A glutamate sits on a strand beside a pair of isoleucines, a negative charge at the edge of an oily surface. It marks the binding site on this target, a thioredoxin-like fold domain-containing protein from a Dehalococcoidia bacterium. The binder is a nanobody of 125 residues. None of these designs has been made or assayed, so every structure and every effect on binding is a prediction.

Target sequence: MAQRELYLYVVDGCETCQRARARLESCKTIAARGTLVVRSLSEPSTKRPAALVGVPSVMLEGEIIAMGTPDCCAVGALLAAMDRE

Starting nanobody: QVQLVESGGGSVQAGGSLRLSCVASGDTSSIYEMGWFRQAPGKEREGVAALIVSGGSTYYADSVKGRFTVSLDNAKNTVYLQMNSLKPEDTALYYCAALVFRPRASSGRDFRRYWGQGTQVTVSA

Here is the predicted structure of the unmutated complex.
Amino acid sequence: MAQRELYLYVVDGCETCQRARARLESCKTIAARGTLVVRSLSEPSTKRPAALVGVPSVMLEGEIIAMGTPDCCAVGALLAAMDRE
Amino acid sequence: QVQLVESGGGSVQAGGSLRLSCVASGDTSSIYEMGWFRQAPGKEREGVAALIVSGGSTYYADSVKGRFTVSLDNAKNTVYLQMNSLKPEDTALYYCAALVFRPRASSGRDFRRYWGQGTQVTVSA
Repeated sequence: MAQRELYLYVVDGCETCQRARARLESCKTIAARGTLVVRSLSEPSTKRPAALVGVPSVMLEGEIIAMGTPDCCAVGALLAAMDRE
Repeated sequence: QVQLVESGGGSVQAGGSLRLSCVASGDTSSIYEMGWFRQAPGKEREGVAALIVSGGSTYYADSVKGRFTVSLDNAKNTVYLQMNSLKPEDTALYYCAALVFRPRASSGRDFRRYWGQGTQVTVSA
């Protein structure tokens, strides 16, 4: 099974981003199927995705699929659906 | 295949309002997210607002938060963008986009984004 990278885009000092990060990092259904990678737009080296609407945002395979404080179960279900045959 | 047709663009003075509509047709049952993007001359396309179909969660770019509202009429497969308190910097070509989460021919599912042709919004000082 390929391990998928799930990107969480944040900025420094964002309380909602901190909550989203904590929720996603503790999510067993995500951890079972992918790797959460946190990207801060406050760092100059971070490229801003063209599809970004706001932060926090979750990117999967180049698409923003969740924003705000996403439902961990919903994200895990998407990962499972992408892997299932 | 999903087809998207925008309407409702036009010219308005600063402070005015416009309502954009986007009708989705074709294989619309797998639409995961509908949203609005815009591109001003000389700038990159940017996200404006998005709506996750399941649950109806909405999201906005900071530059439009409090002024724009995205909504969905599921019965008509139509997403709207209500734009209030318009400013000259809102001038752009506005695109409807649909993110589809659909079965692959072989196995599993993937995301595919479809775009409309755009509708022009011009806000004069």

Numbering runs sequentially along each chain and follows no antibody scheme. That glutamate is the target's E63, and the isoleucines are I64 and I65. Nearby lie a loop ending at P56 and a helix carrying L78 and M82. The nanobody meets this surface mainly with its three binding loops, CDR1, CDR2 and CDR3. Each trial makes one or more swaps in the parent, the best design so far, and is judged against it.

What happens when the starting nanobody takes E33N+L99V+P103F+D110R? In CDR1, E33 only grazes the target's I64 and M67. In CDR3, L99 rests on the target's E63, while P103 and D110 make no lasting contact.

The result is a large predicted gain, and this design becomes the parent. The pose shifts. N33 hydrogen-bonds to the backbone of I64, V99 stays on E63, and F103 brushes the target's R84. R110 packs on M82 and forms hydrogen bonds involving the backbone at the target's E61, M82 and R84, despite lying near the like-charged R4. The binder's F111 adds contacts with L60 and E61, while its G108 and R109 lose backbone bonds. Removing two acids from a binder facing several glutamates plausibly helps, but no single swap can take the credit.

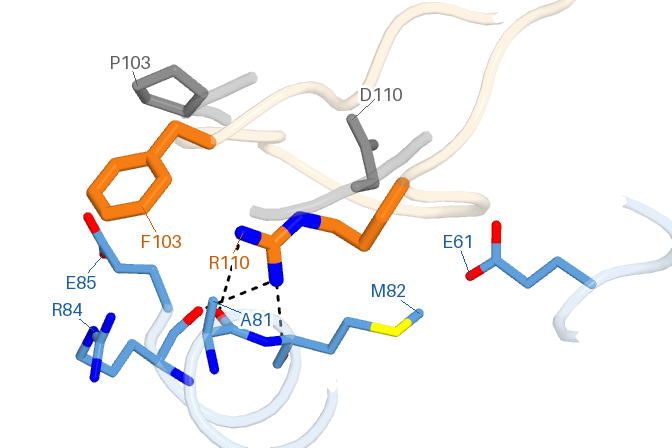
D110R and P103F are shown near E61, A81, M82, R84 and E85, with old side chains gray, new ones orange and target residues blue. Here and below, any dashes link polar atoms that lie close in one sampled model; the text goes by what most predictions agree on, which may be fewer bonds.

How does Y32F+I52Q+V99R+F101L fare? The binder's Y32, in CDR1, hydrogen-bonds to the backbone of I65 and packs on I65 and L78. I52, in CDR2, skims I64 and I65. V99 lies on E63, and F101, in CDR3, covers the target's L78, A81 and M82.

Predicted binding suffers a large loss. F32 keeps the packing without the hydrogen bond, Q52 bonds to the backbone of I65, R99 lies on I64 instead of pairing with E63, and L101 lets go of L78. As the pose moves, the binder's N33 and Y59 lose their bonds to the target backbone. A long, charged arginine may fit poorly where valine sat, though four simultaneous swaps leave the cause open.

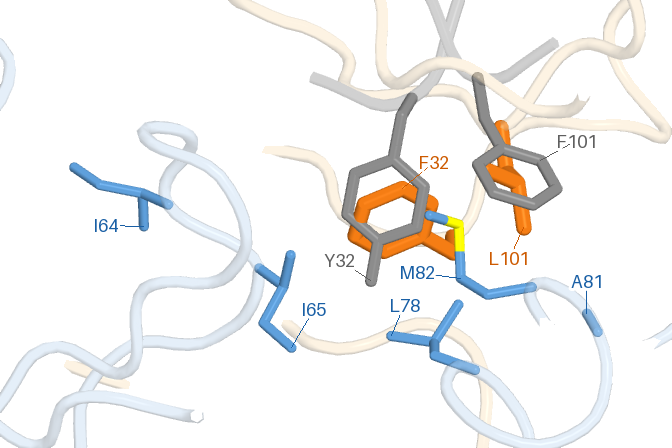
F101L and Y32F appear with the target's I64, I65, L78, A81 and M82.

What about S29F+S57N+V99L+F103P? Neither S29 in CDR1 nor S57 in CDR2 has a steady hold on the target. V99 touches E63, and F103 just reaches R84.

This is a large predicted loss. F29 and N57 find no partners, L99 packs on E63, and P103 meets A81. The binder's R110 gains a salt bridge to E61, but both R110 and F111 lose their backbone bonds to it, and the binder's R113 stops packing on E63. Restoring the starting residues at 99 and 103 may unsettle CDR3, although the two serine swaps could also contribute.

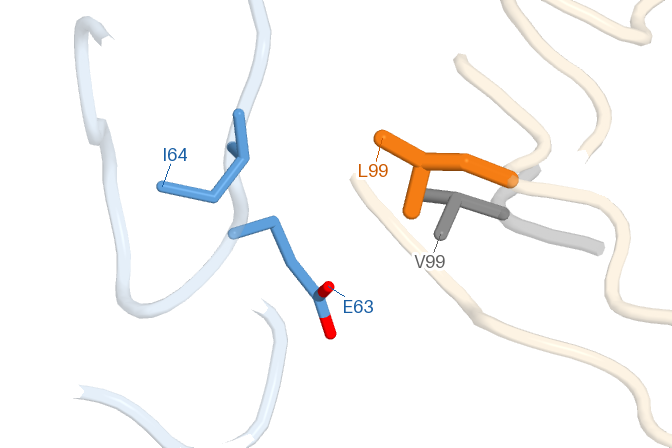
V99L is drawn beside the target's E63 and I64.

Does I52L matter on its own? The binder's isoleucine sits at the fringe of the target's I64 and I65.

Predicted binding is essentially unchanged, so the parent stays. L52 packs on I65, but that closer contact brings no evident advantage. The two side chains are equal in size and similarly oily, which probably makes them interchangeable here.

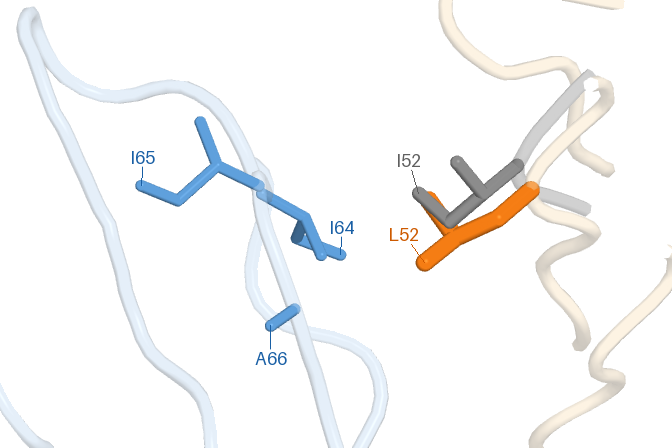
I52L is shown next to the target's I64, I65 and A66.

What does Y59F do? This CDR2 tyrosine packs on the target's M67 and hydrogen-bonds to its backbone.

The prediction holds level, and the swap is not kept. F59 still packs on M67 but has no hydroxyl to make the bond. That bond appears to be worth little, perhaps because water serves the same groups about as well.

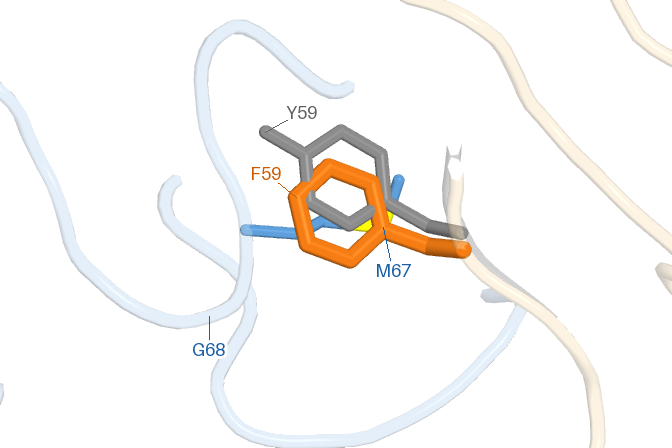
Y59F is pictured with the target's M67 and G68.

And F111Y? The binder's F111, in CDR3, packs on the target's L60, E61, E63, I65, L78 and M82, and its backbone hydrogen-bonds to E61.

One added hydroxyl brings a large predicted loss. Y111 keeps the first four packing contacts but loses L78, M82 and the backbone bond, and the binder's F101 comes off A81. The likely reason is that the ring occupies a snug, nonpolar space, where a hydroxyl needs extra room and a partner to replace the water it sheds.

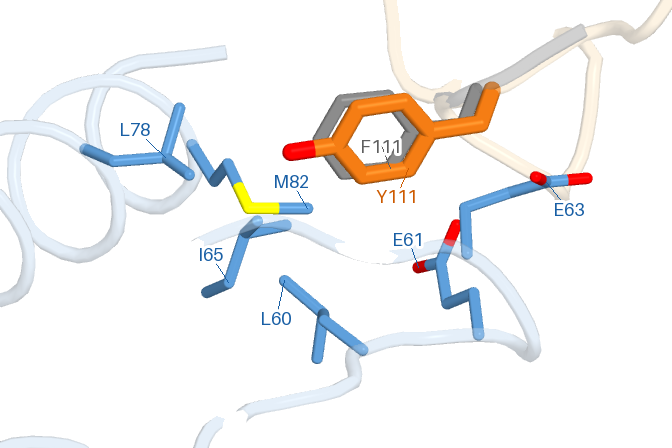
F111Y is shown among the target's L60, E61, E63, I65, L78 and M82.

Where does I52V+R104W lead? The binder's I52 lightly touches I64 and I65, and its R104, in CDR3, barely reaches the target's E85.

It leads to a plain predicted loss. V52 only skims I65, W104 settles on nothing, and Y59 loses its bond to M67. Giving up a positive charge near the target's acidic end may be the cost, but the smaller residue at 52 could share the blame.

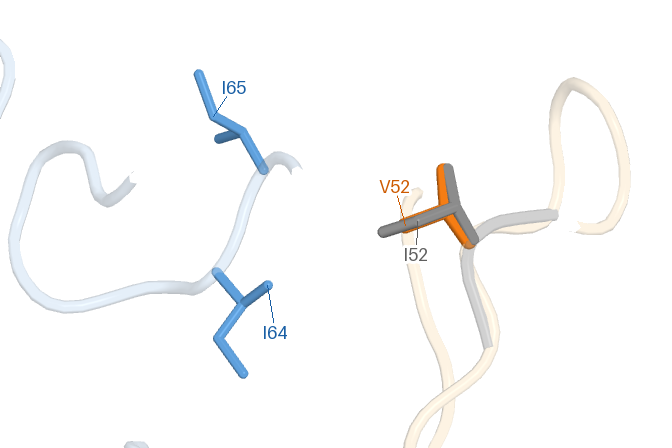
I52V appears beside the target's I64 and I65.

How does the parent respond to Y32F+F111K? The binder's Y32 holds I65 and L78, while F111 bridges the target's strand and helix.

The predicted loss is large. F32 keeps its packing but not its hydrogen bond. K111 forms a salt bridge with E63 and bonds to the backbone of E61, yet abandons L60, I65, L78 and M82. The pose shifts, and the binder's F101 leaves L78 and A81. A new charge pair seems a poor exchange for so much nonpolar packing, though Y32F is not separately tested.

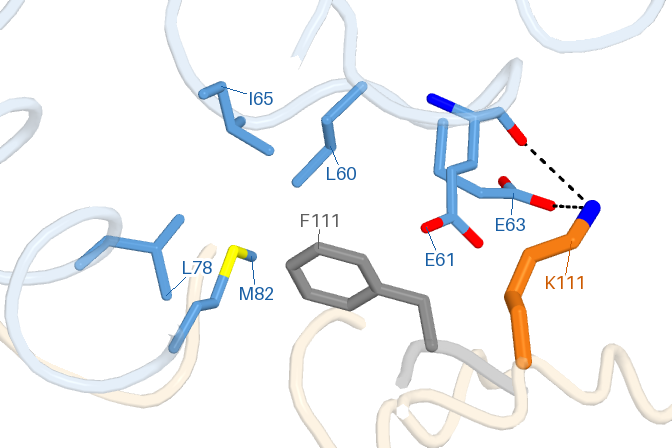
F111K is drawn with the target's L60, E61, E63, I65, L78 and M82.

What follows from N33E+S57D+V99L+F101Y? In the parent, N33 bonds to the backbone of I64, S57 is free, V99 rests on E63, and F101 lies on the target's helix.

A large predicted loss follows, and the model finds no reliable placement for the binder, so there are no new contacts to interpret. Two added acids may be unwelcome against this glutamate-bearing face, but that is only a guess from the chemistry.

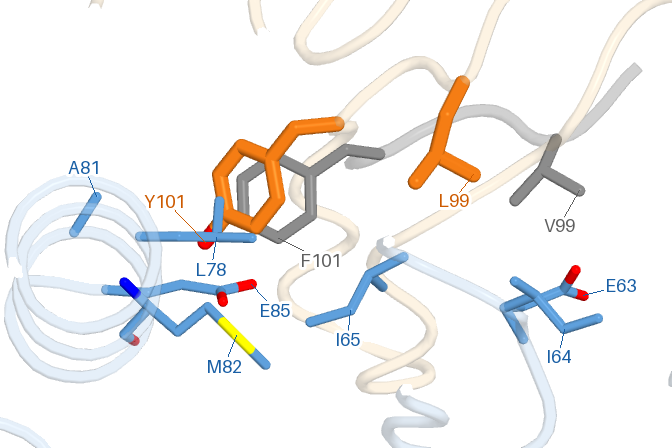
F101Y and V99L are shown with the target's E63, I64, I65, L78, A81, M82 and E85.

What is the effect of R113E? The binder's R113, in CDR3, packs against the target's E63 and forms a salt bridge with it.

This single swap causes a large predicted loss and leaves the docking uncertain. Reversing the charge would both break the bridge and set two carboxylates side by side. The result suggests that E63 needs a complementary neighbor, though it cannot separate lost attraction from added repulsion.

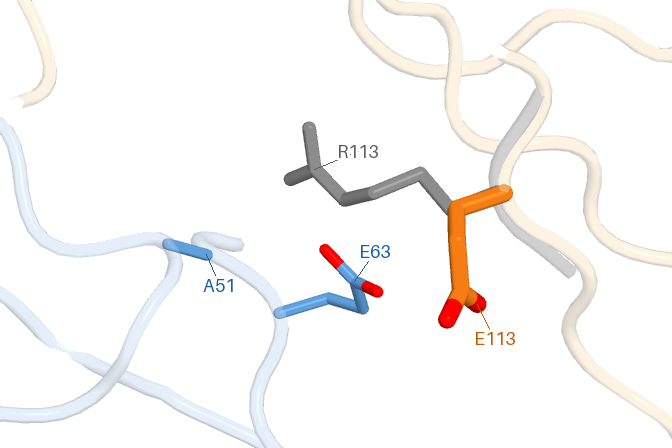
R113E is shown near the target's A51 and E63, with the variant laid onto the parent's pose.

What comes of S30R? This CDR1 serine has no stable contact with the target.

A plain predicted gain makes this the new parent. R30 forms a salt bridge with E85, the target's last residue. The binder's R104 gains backbone bonds to D83 and E85, and R110 also bonds to the backbone of E85, while Y59 loses its bond to M67. Arginine probably supplies the reach and charge that serine lacks, helping to secure the target's acidic tail.

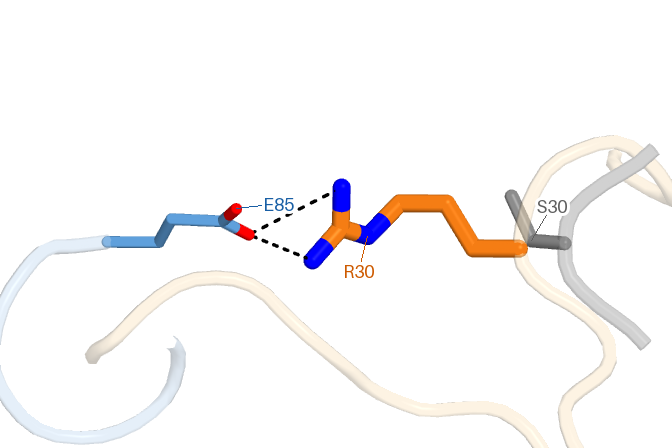
S30R is pictured with the target's E85.

How does F111I compare? In this parent, the binder's F111 packs on L60, E61, E63, I65 and L78 and keeps its backbone bond to E61.

It registers a large predicted loss. I111 touches L60, E61 and E63 but misses I65 and L78. The binder's F103 moves onto L78, while the R30 salt bridge and the bond from R104 to D83 disappear. Being hydrophobic is evidently not enough, and a short, branched side chain probably cannot fill the space of a flat ring.

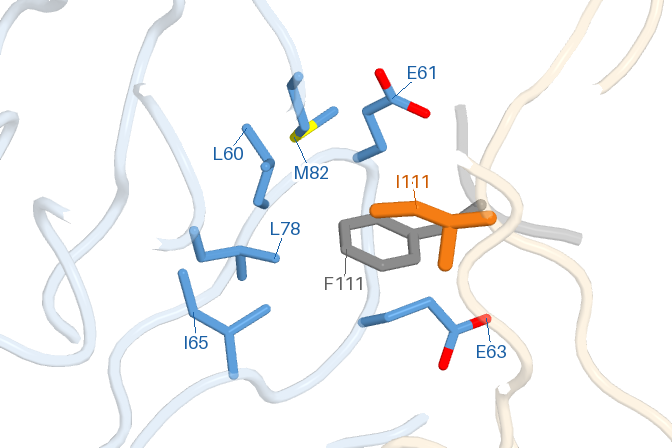
F111I sits among the target's L60, E61, E63, I65, L78 and M82.

And what of R109I? The binder's R109, in CDR3, now packs on the target's E61 and hydrogen-bonds to its backbone.

Here the model returns a large predicted loss. I109 packs on M82 instead, and again R30 parts from E85 and R104 from D83. Isoleucine has no side-chain donor for the bond to E61, and losing that tether may disturb the loop well beyond the swapped position.

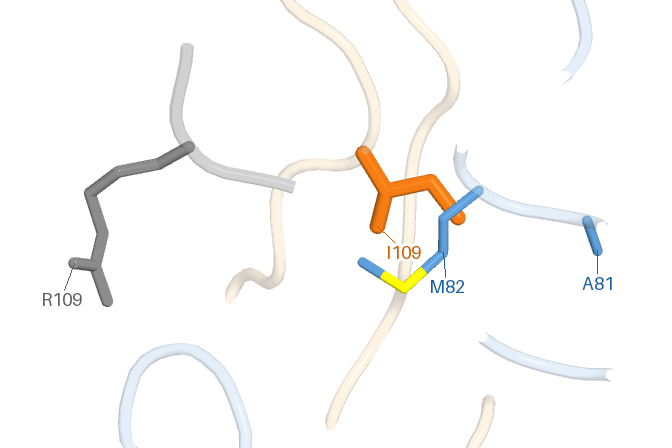
R109I is shown near the target's A81 and M82, with the old binder laid onto the new pose.

What happens with S29F+V99L+F103P+F111W? The binder's S29 is unengaged, V99 lies on E63, F103 now packs on E85, and F111 occupies its place by L60 and I65.

Binding takes a large predicted loss, with no trustworthy pose to explain it. Three of these swaps already appeared together in a poor design, so the damage cannot be assigned to the tryptophan.

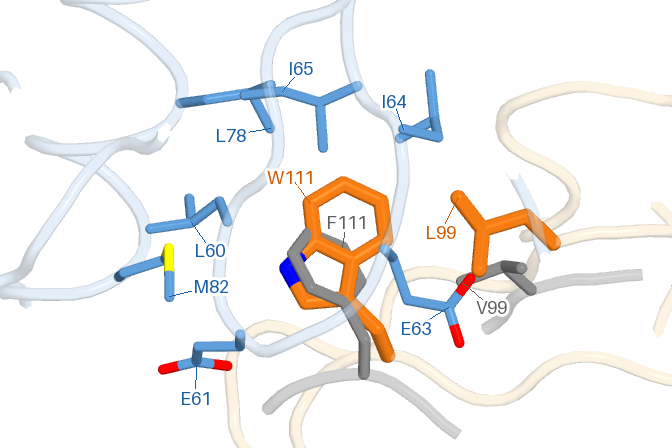
F111W and V99L are drawn with the target's L60, E61, E63, I64, I65, L78 and M82.

How does Y59M+F101L turn out? The binder's Y59 now only packs on M67, while F101 rests on L78, A81 and M82.

The pair yields a plain predicted gain and becomes the parent. M59 keeps M67 and also reaches the target's V53, G54, V55 and P56. The binder's A50 gains contacts with V53 and M67, and its I52 with M67. L101 retains only M82. Flexible methionine may follow this nonpolar loop better than a rigid ring does, although neither swap is tested alone.

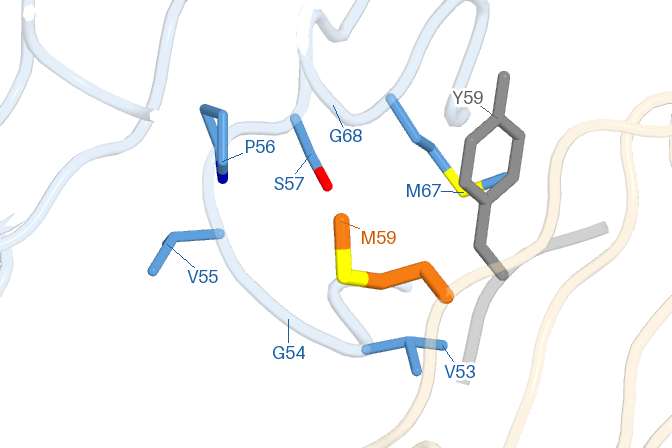
Y59M is shown against the target's V53, G54, V55, P56, S57, M67 and G68.

What does F111W do by itself? The binder's F111 currently packs on L60, E61, E63, I65 and M82, with its backbone bonded to E61.

The answer is a plain predicted loss. W111 bonds to the backbone of L60 and packs on E61, E63, I65 and L78, but leaves M82. R30 loses E85, and R104 loses its bonds to M82 and D83. The larger ring seems to be accommodated at the expense of the grip on the target's tail.

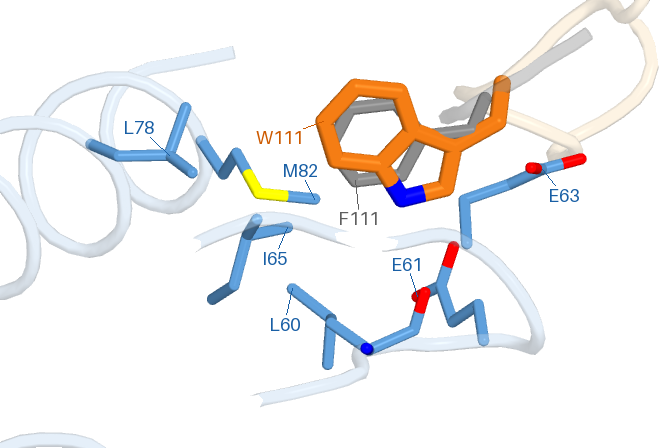
F111W appears among the target's L60, E61, E63, I65, L78 and M82.

What difference does Y32I make? The binder's tyrosine still bonds to the backbone of I65 and packs on I65 and L78.

Predicted binding hardly moves, and the parent is retained. I32 only brushes I64, I65 and L78, while the binder's I52 gains packing on I64 and R109 stops packing on E61. The contacts do not explain why so little is lost. They do caution against blaming the earlier Y32F designs on the missing hydroxyl alone.

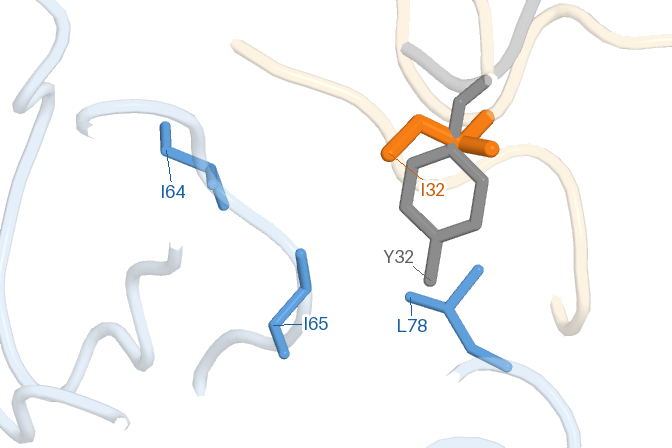
Y32I is drawn near the target's I64, I65 and L78.

The best design overall carries S30R+E33N+Y59M+L99V+F101L+P103F+D110R. It shows a large predicted gain over the start, and its interface is modelled with confidence.

Final nanobody: QVQLVESGGGSVQAGGSLRLSCVASGDTSRIYNMGWFRQAPGKEREGVAALIVSGGSTMYADSVKGRFTVSLDNAKNTVYLQMNSLKPEDTALYYCAAVVLRFRASSGRRFRRYWGQGTQVTVSA

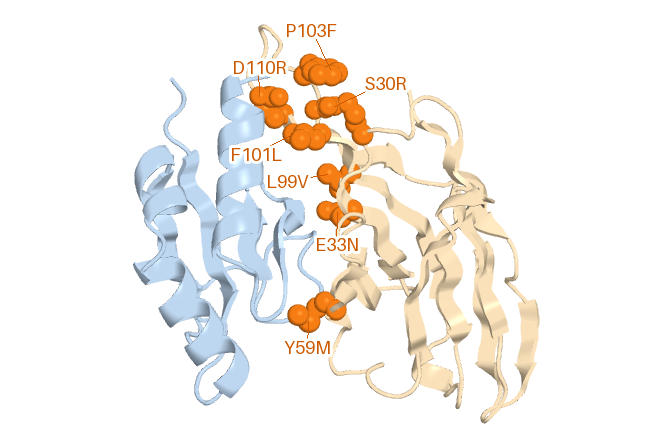
The whole final complex shows the target in pale blue and the binder in pale orange, with side chains that differ from the start as orange spheres.

The predictions favor a binder with a close-fitting nonpolar center and arginines around it. At binder position 111 they favor phenylalanine, set against the target's L60 and I65 and the neighboring helix. Tyrosine, isoleucine and tryptophan each do worse there, as does the design carrying lysine. They also favor R113 paired with the target's E63, R109 bonded to the backbone of E61, and R30 reaching E85, with R104 and R110 holding the backbone of the target's tail.

Methionine at binder position 59, covering the target's V53 to P56 and M67, belongs to the favored design, as do N33, V99, L101 and F103, though each arrives with other swaps. Binder positions 32 and 52 tolerate some nonpolar substitution. The predictions argue against an acid facing E63, against changing the size or polarity of the ring at 111, and against gaining one new contact at the cost of the network that holds CDR3 to the target.